# Reading the copper-loop face of CopZ, one swap at a time

Two cysteines, two residues apart, sit at the tip of CopZ, a small actinomycete copper chaperone that uses such a pair to hold its metal. Any binder that lands here must deal with this exposed, sulfur-bearing loop and with the helix that runs away from it.

Target, CopZ: MATTTHVFRVEGMHCGSCALLIDDALEDLPGVQSTQTTVKQRRSTVELDPSQSTPEDVIRAIEELGYQASPMS

Starting design, an 87-residue minibinder: SSLDEAERRFREAEAEVRRMAGEELRELAERLLRAARDILREAGGFFTEDDADELDEVMFRMIGGLSKADRRIIAMAHATIVKRLMP

Here is the predicted structure of the unmutated complex.
């Protein structure tokens, strides 16, 4: 049950619905314990059990919604 | 004119949002569209980031009792409106 915190830079968000949609999609990934996506900071913070989903899986999920994501930490 | 272009973009957003909402969420979608039109008219035909924040508040007030799936649909509708109205 060990999770680690990963921060991603997210581009292409223009409103609160973007952040809501990203958080909803990431919460469906296995091993994601929590997410917080902010439009103004262009950032998504994810607590992840890396044995279930990788940071790359997080990036892919964000990109499938039409945004761009890259690791910050 | 810029007003004519704004009206065209709004009609495109209406069509997309109505397709997303279907019959089940039609009333909520129409409320969101009406709020967006009112904001657009006050702004003079261009949505700013402050106008988008105003519409965010409308959206967040209406989704509080919805299922996760229905919230997702309304959020998609909202994002579509903002995308069409912000150049």

On the target, the cysteines are C15 and C18. H14, C15 and K40 lie in loops, while G16, S17, C18, L20, L21, D24 and D28 lie in helices. The binder meets them with its helices 3 and 4. All the structures here, and every gain or loss in binding, come from a computational model; nobody has observed them at the bench.

## F60L/D70N

Problem: The binder's F60, on helix 3, packs against the target's G16 and L20. D70, on helix 4, has no steady target contact. Would F60L/D70N help or hurt the predicted interaction with the target?

Solution: Hurt. The design is predicted to bind worse than the start, which remains the best design so far. The model doesn't settle on a reliable pose, so the new contacts can't be read. Leucine is smaller than phenylalanine and not aromatic, which may leave G16 and L20 less well covered.

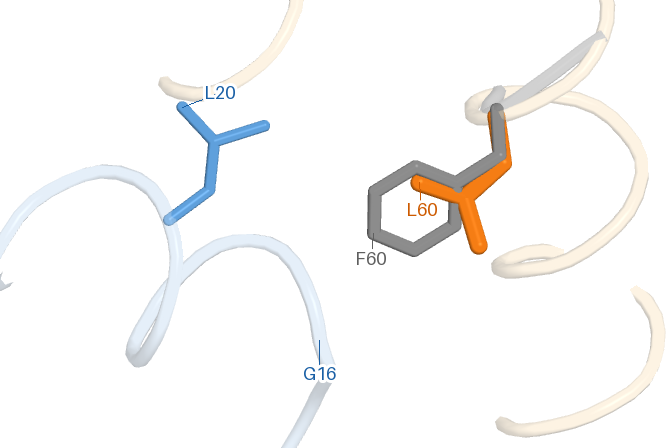
F60L laid onto the earlier design's pose, with the old side chain gray, the new one orange, and the target's G16 and L20 blue. Each close-up shows one of several predicted models, with close polar atoms joined by dashes; the discussion ignores those that don't recur across predictions.

## F60Q/R72H

Problem: F60 is swapped again, this time for a polar residue. The second swap is at R72 on helix 4, which forms a salt bridge with the target's D28. Describe the change in predicted affinity resulting from F60Q/R72H.

Solution: Predicted affinity falls, and the start stays in place. Again there is no trustworthy pose to inspect. Glutamine is a poor stand-in for an aromatic ring beside L20, a likely part of the cost, though the histidine swap could contribute too.

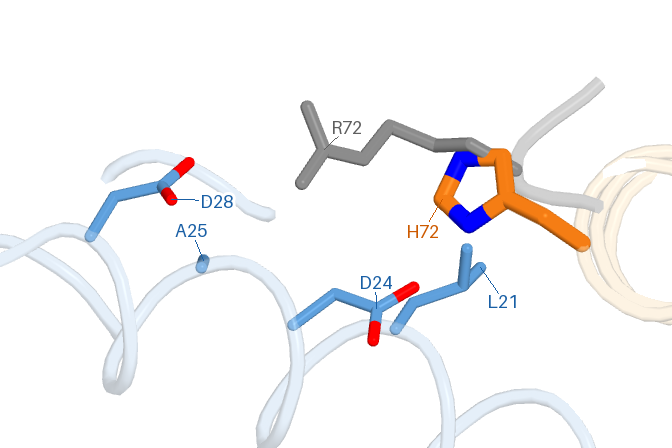
R72H beside the target's L21, D24, A25 and D28.

## K68R/R72D

Problem: K68, on helix 4, packs against the target's D24 and forms a salt bridge with D28; R72 also pairs with D28. One swap keeps the positive charge, the other reverses it. Give me a call on the predicted effect of K68R/R72D: keep, cut, or indifferent?

Solution: Keep; predicted binding improves by a large margin, and both swaps carry forward. R68 now forms salt bridges with D24 and D28 and hydrogen-bonds to D24's backbone. The binder's R71 joins in, pairing with D24 and packing on L20. D72 packs on L21 but sits near D24, a like charge. The richer arginine contacts probably outweigh that clash, though the swaps were never separated.

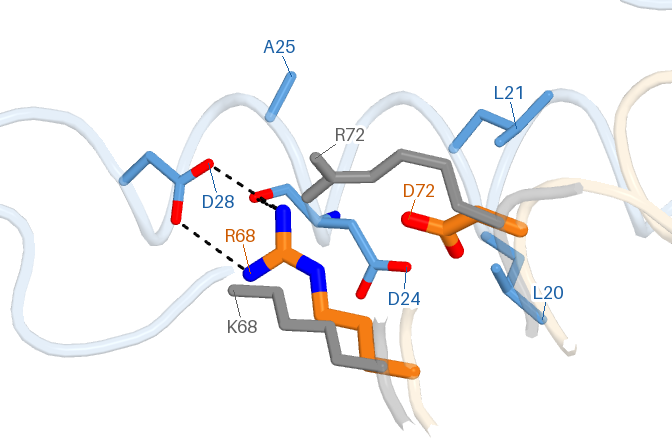
K68R and R72D facing the target's L20, L21, D24, A25 and D28.

## M59N/A79G

Problem: M59, on helix 3, packs against the target's S17. A79, on helix 4, only grazes C15, S17 and C18. Relative to the best design so far, would M59N/A79G be expected to raise or lower binding to the target?

Solution: Lower it, most likely, and by a lot. Neither swap is carried forward. The pose is too uncertain to show what replaced the old contacts. Both new side chains are smaller, so lost contact surface is one plausible reason.

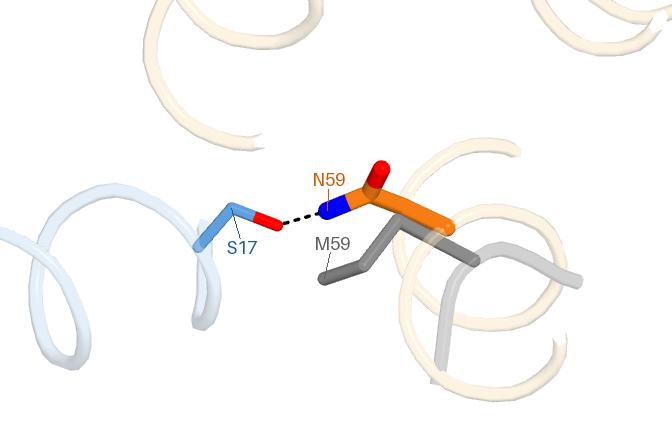
M59N next to the target's S17.

## M59D/A79L

Problem: The same two positions change again, now to an acid at 59 and a bulky hydrophobic at 79. M59 packs on S17, and A79 makes only light contact with the two cysteines and S17. Is the binder predicted to bind the target better with M59D/A79L?

Solution: No, much worse, so the best design so far is unchanged. Locally the swaps look productive: D59 hydrogen-bonds to S17, L79 packs on C18, and A75 gains a hydrogen bond from its own backbone to S17. But F60 loses both G16 and L20, and V82 loses H14. Leucine's extra bulk may have shifted the helices, at the expense of F60's contacts.

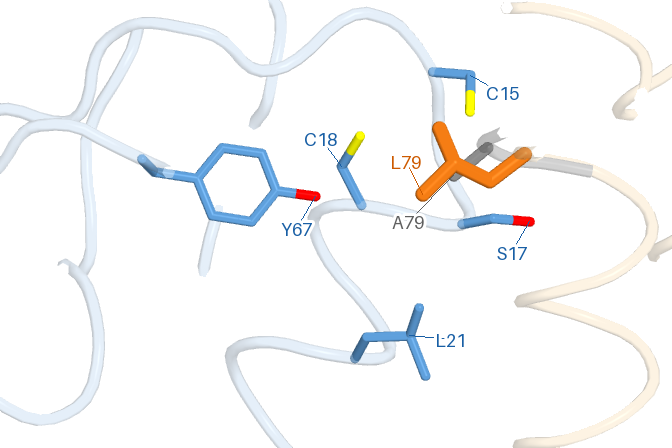
A79L near the target's C15, S17, C18, L21 and Y67.

## R68K/D72E

Problem: Both swaps preserve charge. R68 packs on D24, hydrogen-bonds to its backbone and forms salt bridges with D24 and D28. D72 packs on L21 while sitting close to D24. What consequence does R68K/D72E have for the predicted binding of the binder to the target?

Solution: Binding is expected to become weaker, and R68 and D72 stay. K68 still packs on D24 and pairs with D28, but loses the backbone hydrogen bond and the D24 salt bridge. E72 reaches both L21 and D24, still with like charge nearby. Lysine has fewer hydrogen-bonding groups than arginine, which fits the thinner contacts.

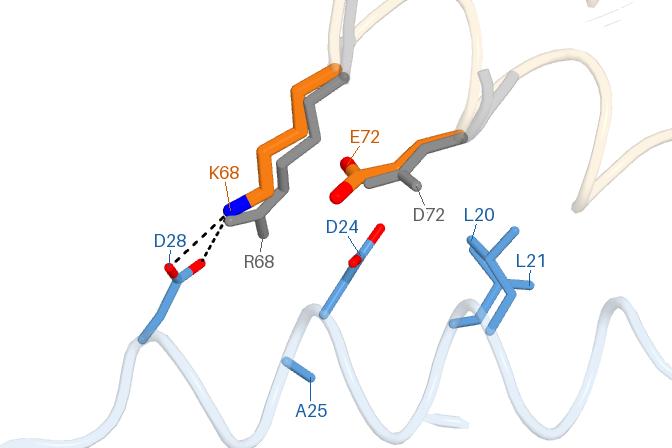
R68K and D72E against the target's L20, L21, D24, A25 and D28.

## F60L/A75Q

Problem: F60 packs on G16 and L20; A75, on helix 4, packs on S17 and L21. Would F60L/A75Q help or hurt the predicted interaction with the target?

Solution: Hurt, severely. The best design so far keeps F60 and A75. No dependable pose emerges, so the contacts can't explain the result directly. Glutamine is much larger and more polar than alanine, and may be hard to fit beside L21; F60L had also appeared in an earlier losing pair.

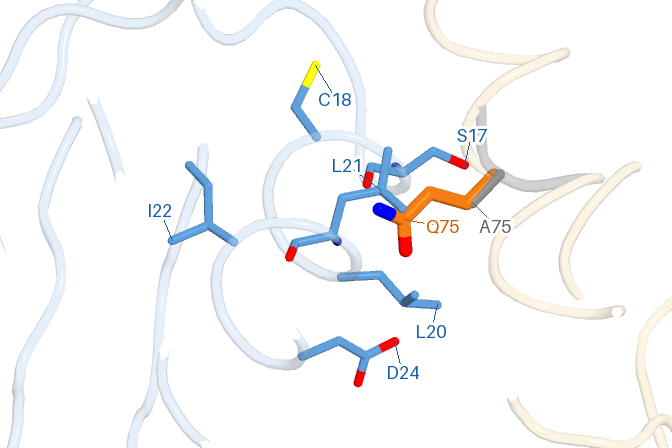
A75Q laid onto the earlier design's pose, with the target's S17, C18, L20, L21, I22 and D24.

## M59H/I74M

Problem: M59 packs on S17, while I74, on helix 4, has no steady contact with the target. Describe the change in predicted affinity resulting from M59H/I74M.

Solution: Predicted affinity rises, and H59 and M74 join the best design so far. H59 forms a hydrogen bond with S17, while M74 still touches nothing on the target. A polar ring is a reasonable partner for serine's hydroxyl, so H59 is the likelier contributor, but the pair was tried only together.

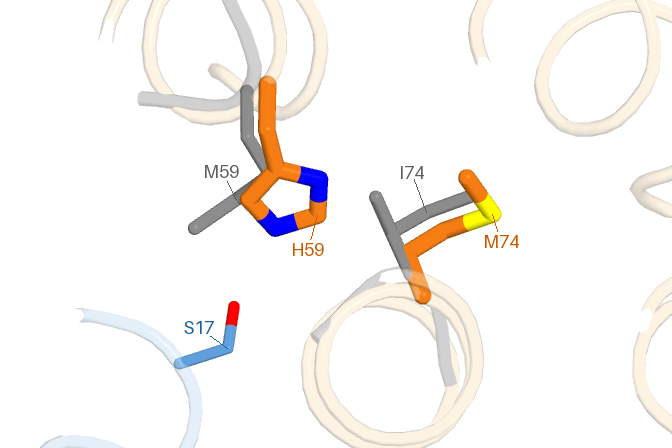
M59H and I74M, with the target's S17.

## E24K/A79V

Problem: E24 lies in a binder loop, away from any steady target contact. A79 brushes C15, S17 and C18. Give me a call on the predicted effect of E24K/A79V: keep, cut, or indifferent?

Solution: Keep; predicted binding improves, and both swaps carry forward. V79 now packs properly on S17 and C18, while K24 remains out of contact. Valine offers more hydrophobic surface than alanine, which probably helps beside the cysteine.

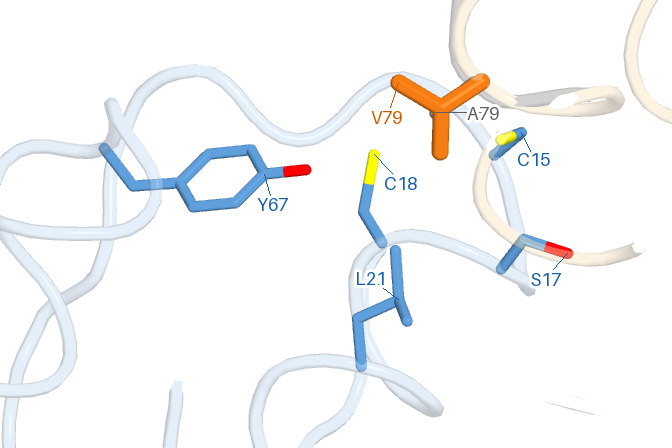
A79V beside the target's C15, S17, C18, L21 and Y67.

## E12L/R26A

Problem: E12 sits on helix 1 and R26 on helix 2. Neither has a steady target contact. Relative to the best design so far, would E12L/R26A be expected to raise or lower binding to the target?

Solution: Neither; it would likely leave binding about unchanged, so the swaps are not adopted. L12 and A26 don't touch the target either, which is the simplest explanation for the flat result.

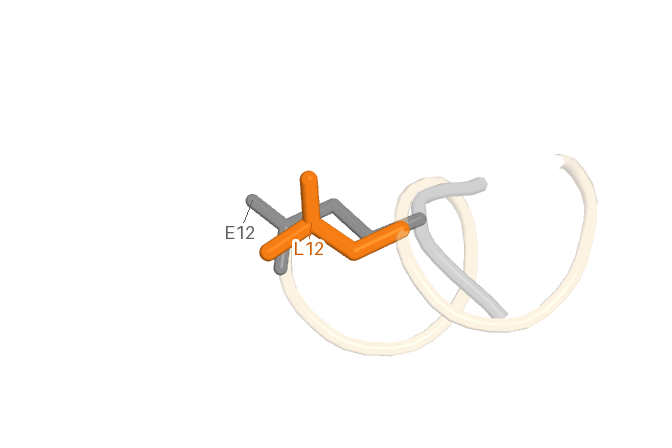
E12L, at a spot with no target residue close enough to draw.

## D56N/V82L

Problem: D56, on helix 3, packs on C15 and hydrogen-bonds to the backbone of G16. V82, on helix 4, also packs on C15. Is the binder predicted to bind the target better with D56N/V82L?

Solution: No, far worse, and D56 and V82 remain. N56 loses its steady contacts, while L82 still packs on C15. Nearby, D53 loses its salt bridge with K40, H59 its hydrogen bond to S17, and F60 its packing on G16. Asparagine is close in size to aspartate but uncharged, so the missing charge may matter here.

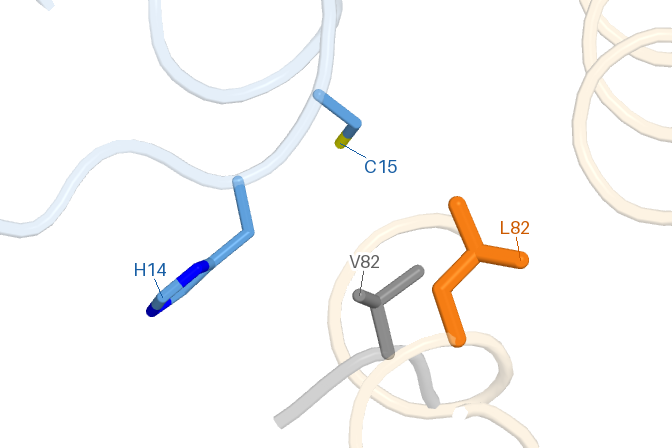
V82L near the target's H14 and C15.

## D53S/D56L

Problem: D53, on helix 3, forms a salt bridge with K40. D56 packs on C15 and hydrogen-bonds to G16's backbone. What consequence does D53S/D56L have for the predicted binding of the binder to the target?

Solution: Binding is expected to become much weaker, so both aspartates stay. The model offers no confident placement. Serine can't pair with K40 by charge and leucine's side chain can't hydrogen-bond, so both original interactions are probably gone.

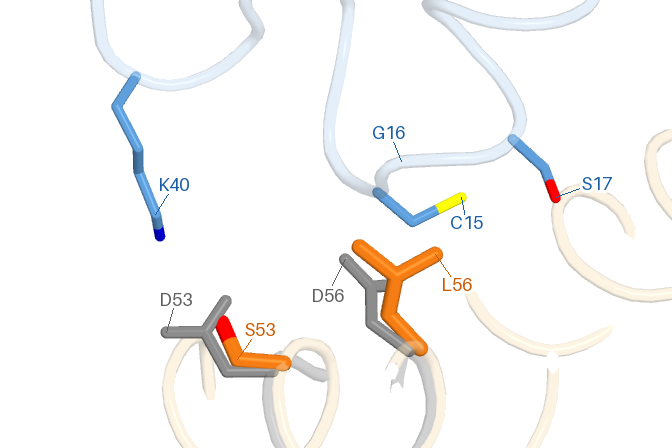
D56L and D53S laid onto the earlier design's pose, with the target's C15, G16, S17 and K40.

## E49Y/D72V

Problem: E49, on helix 3, forms a salt bridge with K40. D72 packs on L21 and D24, with its charge close to D24's. Would E49Y/D72V help or hurt the predicted interaction with the target?

Solution: Hurt; the best design so far holds. Y49 packs on H14 instead of pairing with K40, and V72 keeps only D24. R68 no longer packs on D24, and R71 loses both L20 and D24. Removing the like charge at 72 brings no net gain, perhaps because so many charge pairs go with it.

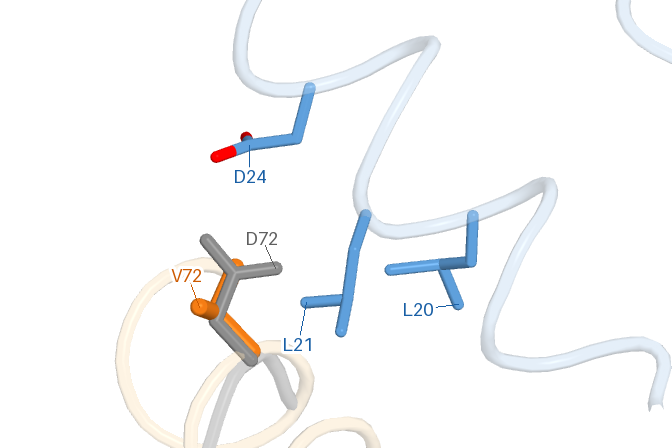
D72V facing the target's L20, L21 and D24.

## R68E/D72A

Problem: R68 packs on D24, hydrogen-bonds to its backbone and pairs with D24 and D28. D72 packs on L21 and D24. Describe the change in predicted affinity resulting from R68E/D72A.

Solution: Predicted affinity falls sharply, and neither swap is kept. E68 has no steady contact and A72 barely reaches L21. R71 loses L20 and D24, and A75 loses S17. There are gains elsewhere: V79 packs on L21, and K83 packs on Y67 and hydrogen-bonds to L65's backbone. They don't compensate, plausibly because a glutamate is repelled by D24 and D28.

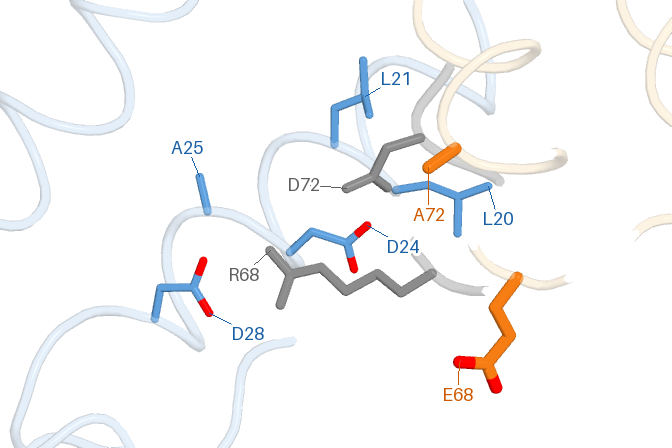
R68E and D72A by the target's L20, L21, D24, A25 and D28.

## E49P/R68K

Problem: E49 pairs with K40, and R68 has its cluster of contacts with D24 and D28. Give me a call on the predicted effect of E49P/R68K: keep, cut, or indifferent?

Solution: Cut; predicted binding worsens, and E49 and R68 stay. P49 touches nothing steadily, and K68 only packs on D24, with no salt bridge. Proline has no charge to offer K40, so at least one ionic contact is certain to go.

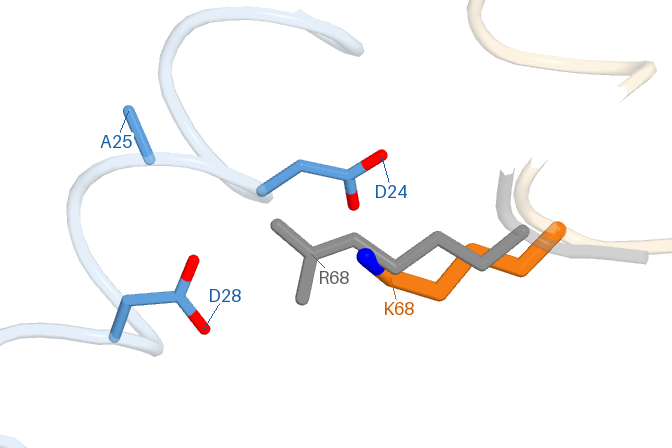
R68K beside the target's D24, A25 and D28.

## F60W/D72K

Problem: F60 packs on G16 and L20. D72 packs on L21 and D24 despite the like charge. Relative to the best design so far, would F60W/D72K be expected to raise or lower binding to the target?

Solution: Lower it, most likely, and by a wide margin; both swaps are dropped. K72 does gain a salt bridge with D24, but W60 has no steady contact. R68 loses its packing and backbone hydrogen bond at D24, and R71 leaves L20. Tryptophan is aromatic too, so its larger size may be the trouble.

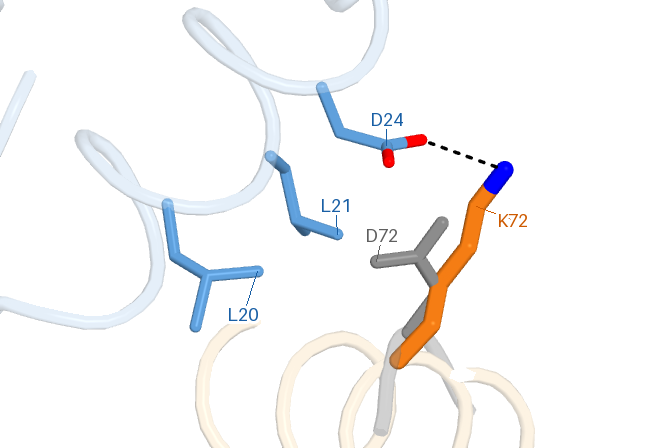
D72K near the target's L20, L21 and D24.

## R68K/H78N

Problem: R68 contacts D24 and D28 as before. H78, on helix 4, packs on C15 and S17 and hydrogen-bonds to S17. Is the binder predicted to bind the target better with R68K/H78N?

Solution: No, far worse, so neither swap is adopted. K68 keeps most of its contacts, losing only the D24 salt bridge. N78 still packs on and hydrogen-bonds to S17, but no longer covers C15. Asparagine is smaller and lacks the ring, which could explain that gap.

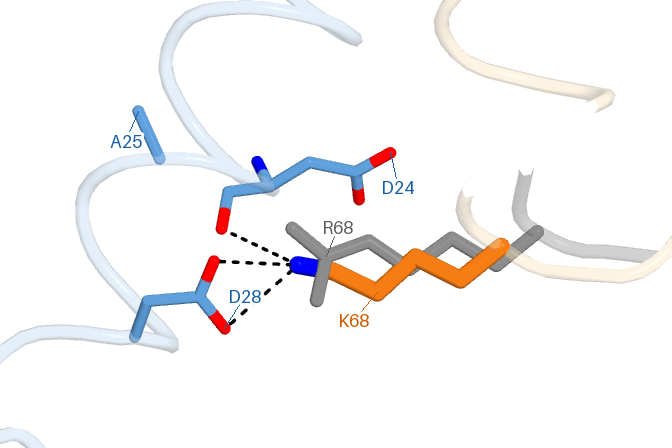
R68K with the target's D24, A25 and D28.

## The best design overall

The best design carries E24K, M59H, K68R, R72D, I74M and A79V, and is predicted to bind far better than the start.

Final design: SSLDEAERRFREAEAEVRRMAGEKLRELAERLLRAARDILREAGGFFTEDDADELDEVHFRMIGGLSRADRDIMAMAHVTIVKRLMP

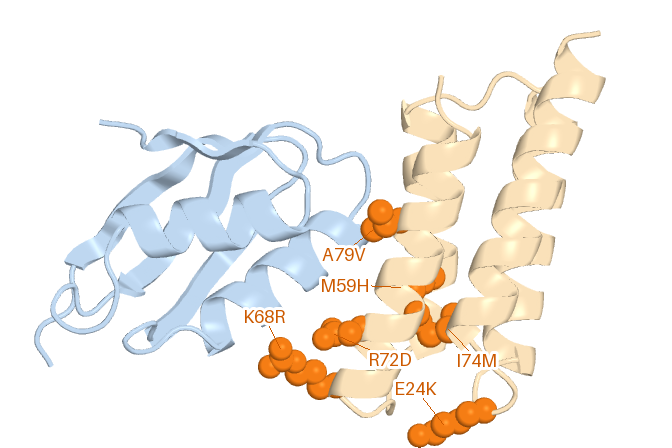
The whole final complex, target pale blue and binder pale orange, with side chains that differ from the start shown as orange spheres.

## What this target wants from a binder

The predictions favor matching three kinds of surface. The first is acidic: D24 and D28 want positive charge, best supplied by arginine at 68, with R71 helping. Lysine at 68 appears only in losing pairs, and glutamate there fares far worse. Position 72 is a puzzle. Aspartate sits near D24's like charge, yet every replacement tried in its place belongs to a losing pair, even a lysine that pairs with D24.

The second is K40 and the start of the helix. Acids at 49 and 53 pair with K40, and D56 holds G16's backbone. Swaps at these positions all lose, though always in company.

The third is the mix of greasy and small residues from C15 to L21. Position 60 favors phenylalanine: leucine, glutamine and tryptophan all sit in losing designs. Position 75 favors a small alanine, and 79 a mid-sized valine, with glycine and leucine both in poor pairs. H78 covers C15 and S17, and V82 also packs on C15. At 59, histidine's hydrogen bond to S17 looks useful, but aspartate made one too and its design lost, so that bond alone is no guarantee.

Avoid, then, negative charge at 68, loss of the acids facing K40 and G16, and changes in bulk at 60 or 75. Since nearly every lesson rests on paired swaps, testing them singly would be the natural next step.